# Editing a minibinder against a Variovorax DUF4148 protein

The target is a DUF4148 domain-containing protein from Variovorax.

Target sequence: MKHRLTVLFASLLMLAAPAFAQQPNFTLDQLKAFVALTPDAFRQQVKAQGFSYADKTVTDEVSMIEYEKMVDDQNIRLMKSTYVESRASENSVELALTDKAAFDRLVKEVRAAGYTPAEKGRIPGGETYQDFKRKTDVVRFVYPRKDSIPGRPSYTAVVSR

Starting binder sequence: MTPAEFVVYLLFQTGYRPVYVEVLEVEPDPNDPSLPGRVIFKVYLEDGRVLNVEYVAYDPDDQ

Modelled complex:
């Protein structure tokens, strides 16, 4: 009885440790929430989730800051694009994944949220894209080139607003 | 992917239409001098505009 209670207490602590582990899975609503953050708040939130700074690209009109994380040998990247204040409605967050199954779940979520197919095309470099729209909201899905090297993060979702 | 190729990709995704990239400066990464750490570009757009672009591959706030 006494040893069983001790084991249960230790087992609860062991189970609590998995409850602190974050799944590397982002929902549409989480990505939309990131768009609304300031760059500093975004940095703090993603670093708290174990992301590290990757790079920054700054132009006269937009600042793009990218963070990355490795989970089970899968690369995950998040990038926030922040425009000058007069263009803040164009702000966006990009999620890039090596994990196709995680990407497909996000595509399914976007469709279930009432987005419908819109523009599609090709990016310089050869990737294809498909936009989904609902009212003024746009999500762009970018697919790897047919000749891409496996293991490179190439499935990308771009969420605006 | 080179920094120039990456910048073209990012700009296209954000709605720009780059047609030419001119590399102006390359500074090595202070944490790995064999890699570019900071690169300055001019990016020429299809509509005739030119963007000045800075790419930084290391965290300047960790200095």
């Amino acid at each position: 009885m006494k040893h069983r209670l001790t084991v249960l207490f230790a087992s609860l602590l062991m189970l609590a440790a998995p409850a602190f582990a974050q799944q590397p899975n982002f929902t549409l609503d989480q990505l939309k929430a990131f768009v609304a953050l300031t760059p500093d708040a975004f940095r703090q939130q993603v670093k708290a989730q174990g992301f590290s700074y990757a790079d920054k690209t700054v132009t006269d009109e937009v600042s793009m800051i990218e963070y990355e994380k490795m989970v089970d040998d899968q690369n995950i990247r998040l990038m926030k694009s922040t425009y000058v204040e007069s263009r803040a409605s164009e702000n966006s967050v990009e999620l890039a994944l090596t994990d196709k199954a995680a990407f497909d779940r996000l595509v399914k979520e976007v469709r279930a949220a009432g987005y419908t197919p819109a523009e599609k095309g090709r990016i310089p470099g050869g990737e294809t894209y498909q936009d989904f729209k609902r009212k003024t909201d746009v999500v762009r899905f970018v697919y790897p080139r047919k000749d891409s090297i496996p293991g490179r993060p190439s499935y990308t979702a771009v969420v605006s607003r | 992917m080179t920094p120039a190729e990456f910048v073209v990709y990012l700009l296209f995704q954000t709605g720009y239409r780059p047609v030419y990239v001119e590399v102006l400066e390359v500074e090595p990464d202070p944490n790995d001098p064999s890699l570019p750490g900071r690169v300055i570009f001019k990016v020429y757009l299809e509509d005739g505009r030119v963007l000045n672009v800075e790419y930084v591959a290391y965290d300047p706030d960790d200095q």

All the structures and binding changes described here are computed predictions, not laboratory observations.

## Y55->F

Is the Y55->F variant expected to keep, gain or lose binding? It is likely to keep it. Binder Y55, on the third strand, rests against target D55, and phenylalanine does the same without the hydroxyl. The ring alone seems sufficient, even though binder P60 loses touch with target Y53. The starting sequence remains the working design.

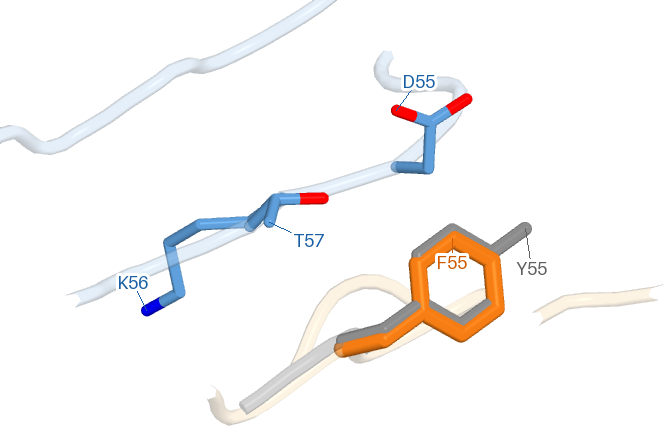
Y55->F beside target D55, K56 and T57, with the old side chain in gray, the new one in orange and target residues in blue. These views use one predicted model apiece and draw its polar contacts as dashes; only those that persist from model to model count as bonds in the text.

## Y16->P

Does Y16->P weaken or strengthen the binder's grip? Neither: the predicted grip is essentially unchanged. This loop tyrosine hydrogen-bonds to target E61 and R87 and lies against target V62 and Y83, whereas proline makes no lasting contact. New hydrogen bonds from binder N52 and Y55 to target D60 and D55, respectively, may make up the difference. The edit is not kept.

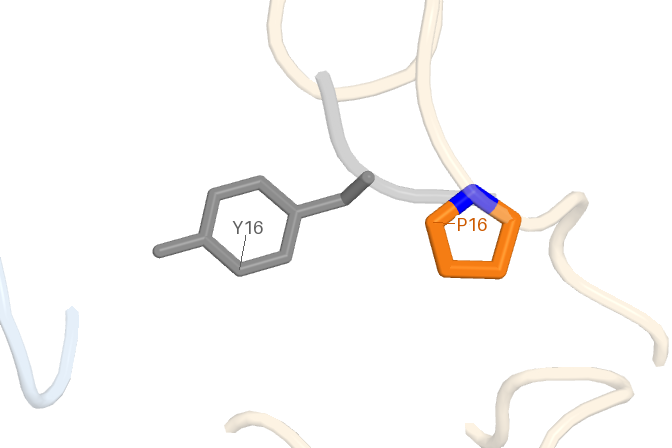
Y16->P, with the old binder laid onto the new pose and no target residue near enough to draw.

## D61->E

Is there any binding benefit from D61->E? Yes, a predicted benefit. Binder D61, in the tail loop, only grazes target R43, but glutamate forms a salt bridge with it. The extra methylene probably lets the same negative charge reach its partner. The binder's first helix also gains packing against target T57, Y83 and Y129, while binder Y16 lets go of target Y83 and R87. The edit joins the working design.

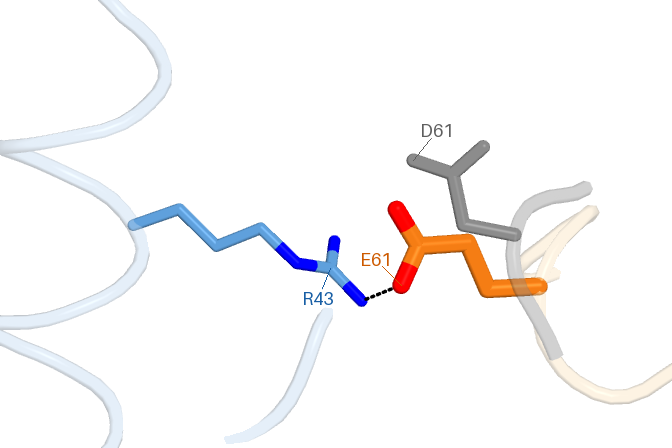
D61->E beside target R43.

## Y9->F

Does the Y9->F variant bind more tightly than the working design? No, it is predicted to bind about as tightly. On the first helix, binder Y9 leans on target I123, and phenylalanine also reaches target E127 and V142. That gain may be offset by lost packing at binder L10, Q13 and T14, and by binder R17 approaching the like-charged target R140. Y9 stays.

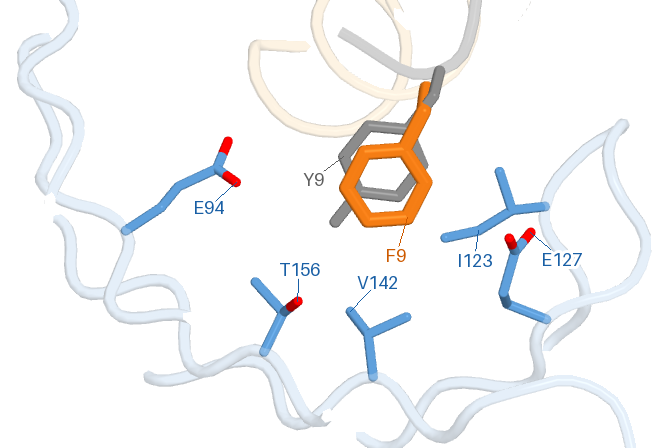
Y9->F among target E94, I123, E127, V142 and T156.

## Y9->R/Y58->I

Which binds more strongly, Y9->R/Y58->I or the working design? Neither; they look equivalent in the prediction. Binder R9 trades contact with target I123 for a salt bridge to target E127, plus packing against target P124 and a hydrogen bond to its backbone. In the tail, binder I58 loses the backbone hydrogen bond that Y58 makes to target Y53. A gain and a loss may be cancelling, and neither edit is kept.

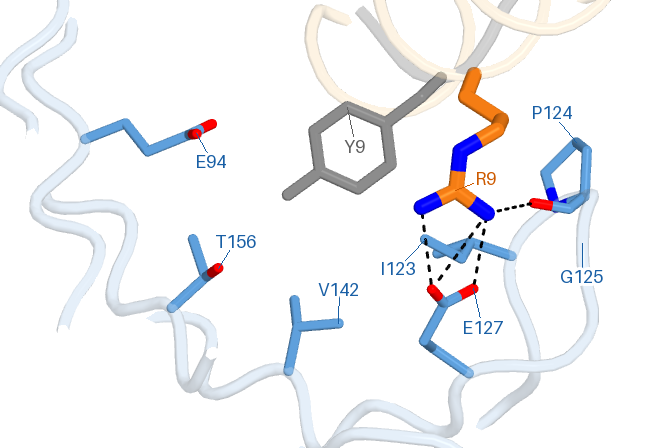
Y9->R with nearby target residues, including I123, P124, G125 and E127.

## V56->A

How does V56->A change binding? It sharply erodes predicted binding. This third-strand residue hydrogen-bonds through its backbone to target Y53 and K56, and alanine still does, so the local contacts do not explain the drop. Valine favors strand geometry more than alanine and may brace this segment. Elsewhere, binder D59 loses its salt bridge to target K47, and binder T14 its packing against target Y83. V56 stays.

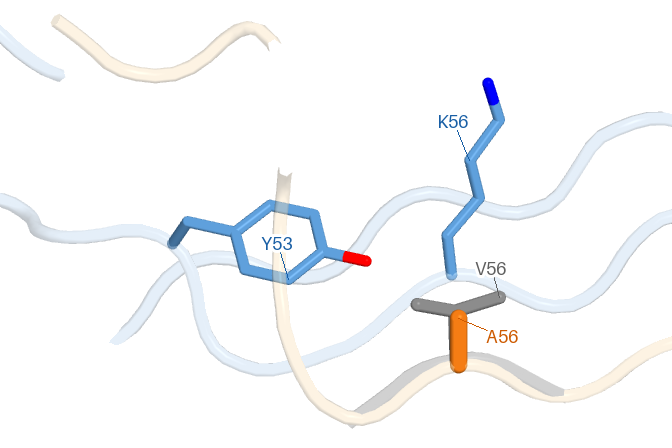
V56->A beside target Y53 and K56.

## L10->M

Should we expect L10->M to keep, gain or lose binding? It is predicted to lose some. Binder L10 projects from the helix onto target T57, M64 and M79. Methionine retains the M64 and M79 contacts but misses T57, and binder T14 slips off target Y83. Both side chains are hydrophobic, so the cost may lie in methionine's greater length and flexibility. The working design keeps leucine.

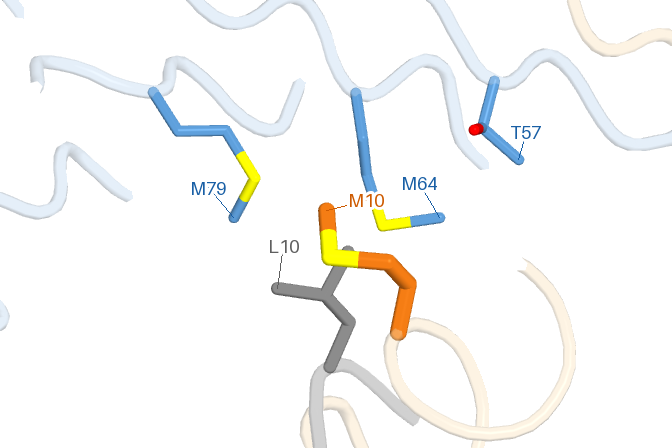
L10->M beside target T57, M64 and M79.

## F6->W/D59->L

Does F6->W/D59->L tighten or loosen the hold on the target? Neither, as the modelled hold is about the same. On the binder's helix, position 6 shifts its packing from target D55 to E66. In the tail, leucine gives up binder D59's salt bridges to target R43 and K47 but still rests on target Y53. That packing may be enough, or tryptophan may be compensating. Neither edit is carried forward.

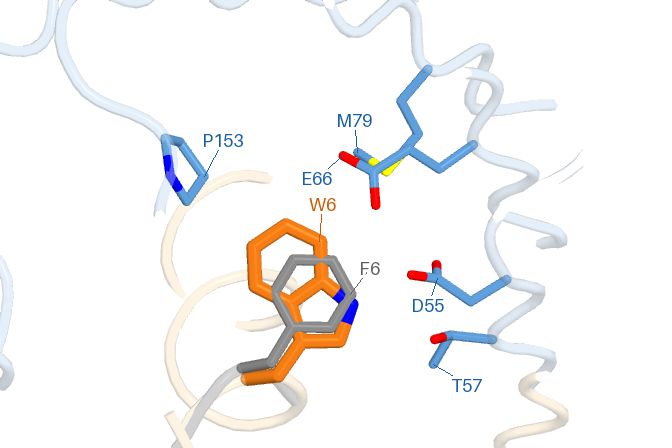
F6->W among target D55, T57, E66, M79 and P153.

## V53->F/Y58->L

Does V53->F/Y58->L bring any binding benefit? None; it is predicted to be a large liability. In the working design, binder V53 sits against target T59 from the third strand, and the backbone of binder Y58 bonds to target Y53. The variant cannot be placed reliably on the target, so its contacts are unknown. A bulky phenylalanine might crowd the paired strands, but either edit could be responsible. Both are dropped.

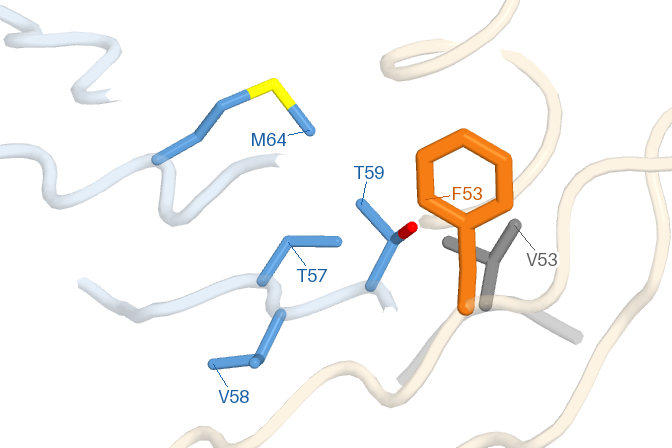
V53->F with target T57, V58, T59 and M64.

## Y58->I

What does Y58->I do to binding on its own? It lowers predicted binding. Isoleucine again loses the backbone hydrogen bond to target Y53 and only brushes that residue. Binder F6, Q13 and T14 lose contacts too, and binder R49 nears the like-charged target R87. Since Y9->R/Y58->I comes out even, R9 probably offsets a cost at position 58 in that pair. Y58 stays.

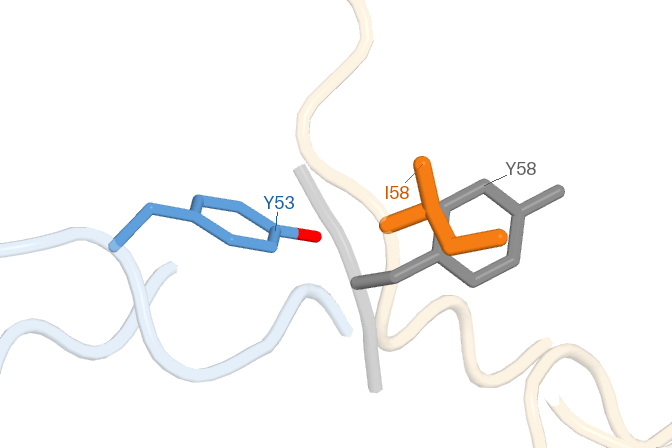
Y58->I beside target Y53.

## D59->S

Does the D59->S variant bind more tightly than the working design? No, it is expected to bind less tightly. Binder D59 forms salt bridges with target R43 and K47 and lies against target Y53. Serine sustains none of this, and neighboring binder P60 also leaves Y53. The earlier leucine lacks the charge too but keeps the packing, which hints that covering Y53 matters. The edit is set aside.

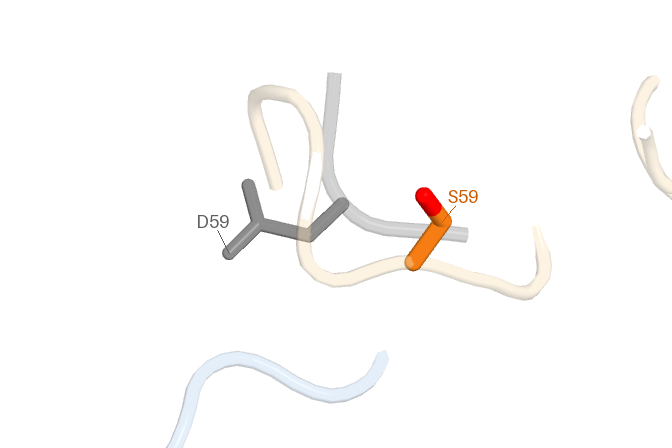
D59->S, with the old binder overlaid on the new pose and no target residue close enough to show.

## L10->T/E54->F

How does L10->T/E54->F rank against the working design? The two look equivalent in computed binding. Binder T10 still meets target M64 and M79 but not T57. Methionine misses T57 as well, so that contact alone may not decide the outcome. On the strand, binder F54 preserves E54's backbone pairing with target V58, while binder L51 and N52 gain contacts with target E61 and D60, respectively. The edits' effects cannot be separated, and neither is kept.

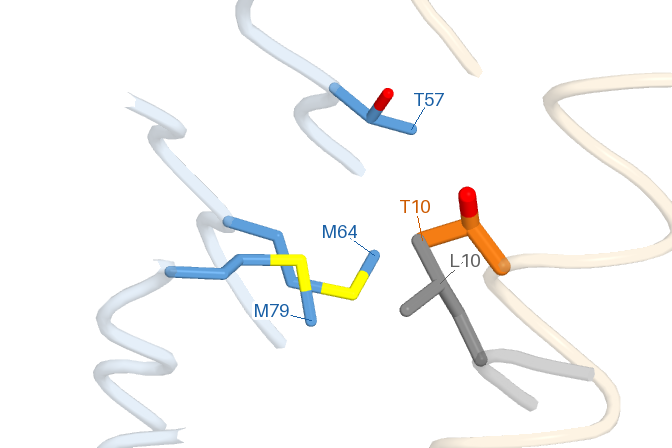
L10->T beside target T57, M64 and M79.

## F6->R

Is F6->R likely to keep, gain or lose binding? It is predicted to keep it. Binder F6 lays its ring against target D55, whereas arginine forms salt bridges with target D55 and E66. A positive charge suits this acidic patch, but charged groups must shed water to pair, which may consume the gain. Binder E61 also comes close to the like-charged target D40. The working design is unchanged.

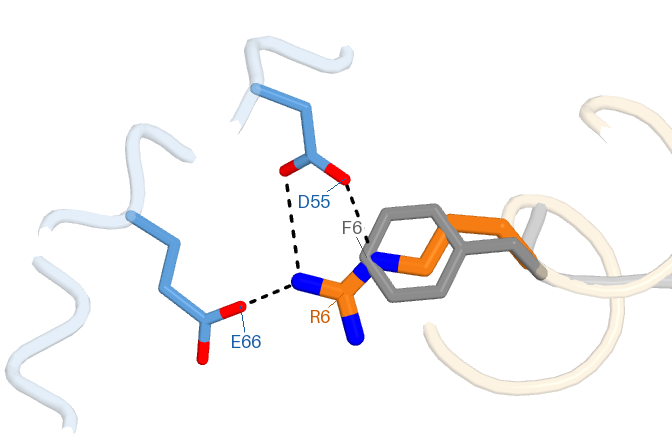
F6->R beside target D55 and E66, with the old binder laid onto the new pose.

## F12->R

Does F12->R weaken or strengthen the grip? It strengthens the predicted grip. Binder F12, on the helix, contacts target I123, P124 and Y129, while arginine lies along the target loop at P124 and G125. Binder Q13 trades packing against target I123 for a hydrogen bond to target E127, and binder R17 and L51 pick up target P124 and E61, respectively. Arginine forms no salt bridge here, so the benefit may come from this wider rearrangement. The edit joins D61->E in the working design.

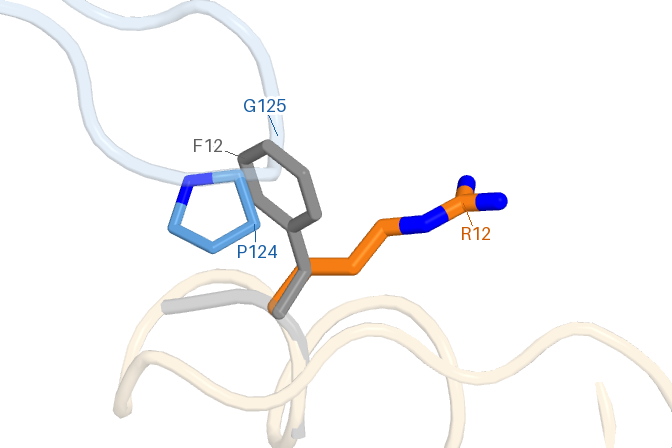
F12->R beside target P124 and G125, with the old binder overlaid on the new pose.

## F6->R alongside R12

With binder R12 in place, is there any binding benefit from F6->R? The prediction shows no benefit and no harm. Binder F6 now touches target D55 and R152, and arginine again substitutes salt bridges to target D55 and E66. Binder Y55 gains a hydrogen bond to target D55, but binder L10 and T14 lose packing against target T57 and M64, respectively. The exchange appears even, and the edit is not adopted.

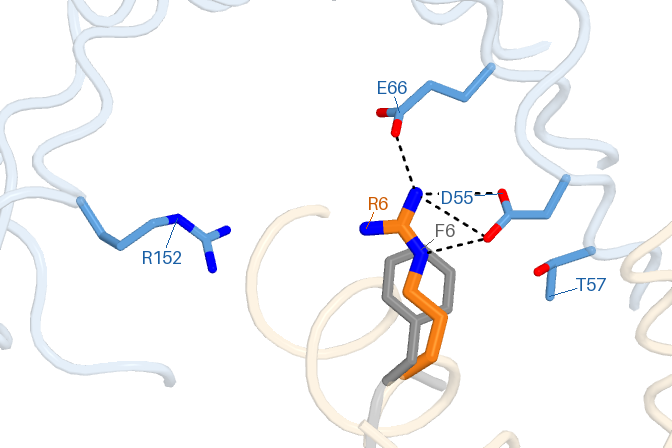
F6->R among target D55, T57, E66 and R152.

## D59->G

How does D59->G affect binding? It erodes computed binding. With no side chain, glycine forfeits the salt bridges to target R43 and K47 and scarcely reaches target Y53. Binder Y58 also loses its backbone hydrogen bond to Y53. As with serine, a small neutral residue seems unable to anchor the tail, and glycine's flexibility may add to the cost. D59 stays.

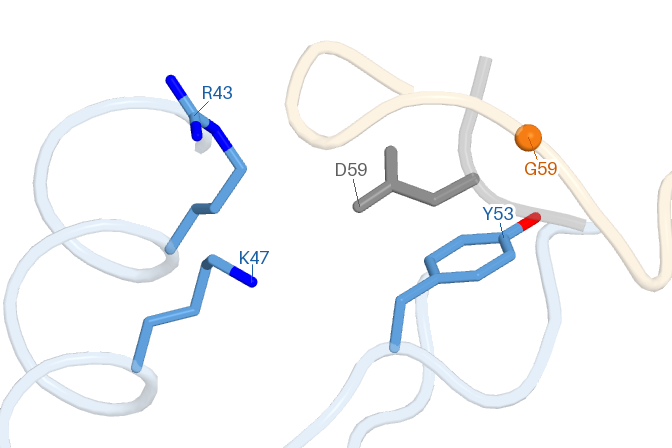
D59->G with target R43, K47 and Y53.

## A57->S

Does the A57->S variant hold the target more tightly than the working design? No, just about as tightly, according to the prediction. Binder A57 follows the third strand and only skims target Y53 and A54. Serine does likewise, and its hydroxyl finds no hydrogen-bond partner on the target, which probably explains the indifference. Alanine is retained.

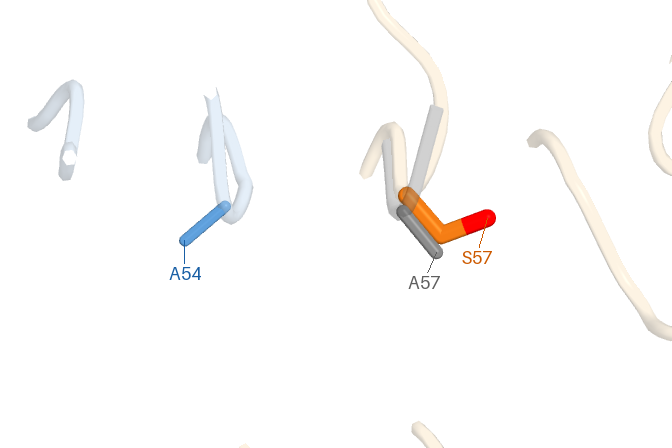
A57->S beside target A54.

## E54->M

Which is the stronger binder, the E54->M variant or the working design? Neither is predicted to have an edge. Binder E54 pairs with target V58 backbone to backbone. Methionine keeps that bond and adds packing against V58, while binder T14 loses contact with target M64. Together with the earlier phenylalanine, this suggests that position 54 contributes mainly through its backbone. E54 stays.

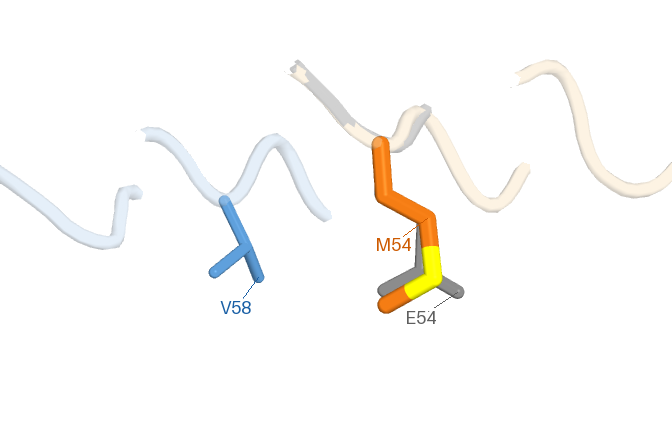
E54->M beside target V58.

## F6->R/T14->K

Is F6->R/T14->K expected to keep, gain or lose binding? It is expected to gain. Binder R6 again replaces phenylalanine's packing with salt bridges to target D55 and E66. Farther along the helix, binder T14 touches only target M64. Lysine keeps that contact, hydrogen-bonds to target S81 and S92, and forms a salt bridge with target E94. Its long hydrocarbon stem and charged tip suit this mixed site.

F6->R alone is neutral in the same working design, so K14 probably supplies the gain, though it may depend on R6. Both edits are carried forward.

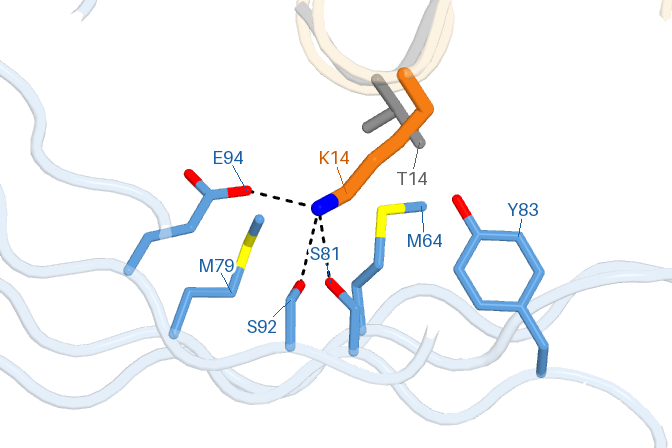
T14->K among target M64, M79, S81, Y83, S92 and E94.

## The final design: F6->R/F12->R/T14->K/D61->E

The best design of the series carries F6->R/F12->R/T14->K/D61->E. Its predicted binding is far better than that of the starting sequence, and its interface is modelled with confidence.

Final binder sequence: MTPAERVVYLLRQKGYRPVYVEVLEVEPDPNDPSLPGRVIFKVYLEDGRVLNVEYVAYDPEDQ

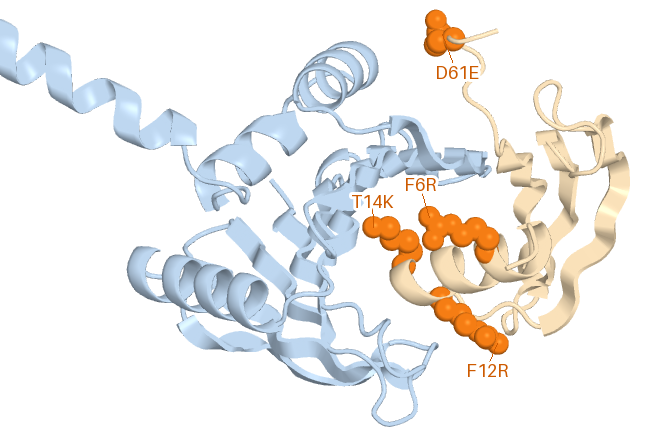
The whole final complex, with the target in pale blue, the binder in pale orange and side chains that differ from the start as orange spheres.

## What this target wants from a binder

The predictions favor a binder strand that pairs with the target's backbone, with binder N52, E54 and V56 meeting target D60, V58 and K56. Binder position 54 accepts quite different side chains, and position 55 takes tyrosine or phenylalanine. Valine is strongly preferred to alanine at 56, even though the backbone bonds survive the edit.

On the binder's helix, they favor leucine over methionine at 10, against target M64 and M79. They also favor arginine at 12, along target P124 and G125, and lysine at 14, reaching target S81, S92 and E94, tested together with arginine at 6. Binder positions 6, 9 and 16 appear more forgiving, and new salt bridges at 6 bring no predicted gain by themselves.

In the binder's tail, they favor acidic side chains facing target R43 and K47, with aspartate at 59 and the longer glutamate at 61. Binder Y58, D59 and P60 maintain contact with target Y53. The predictions argue against small neutral residues at 59, isoleucine at 58 on its own, and especially the combination V53->F/Y58->L.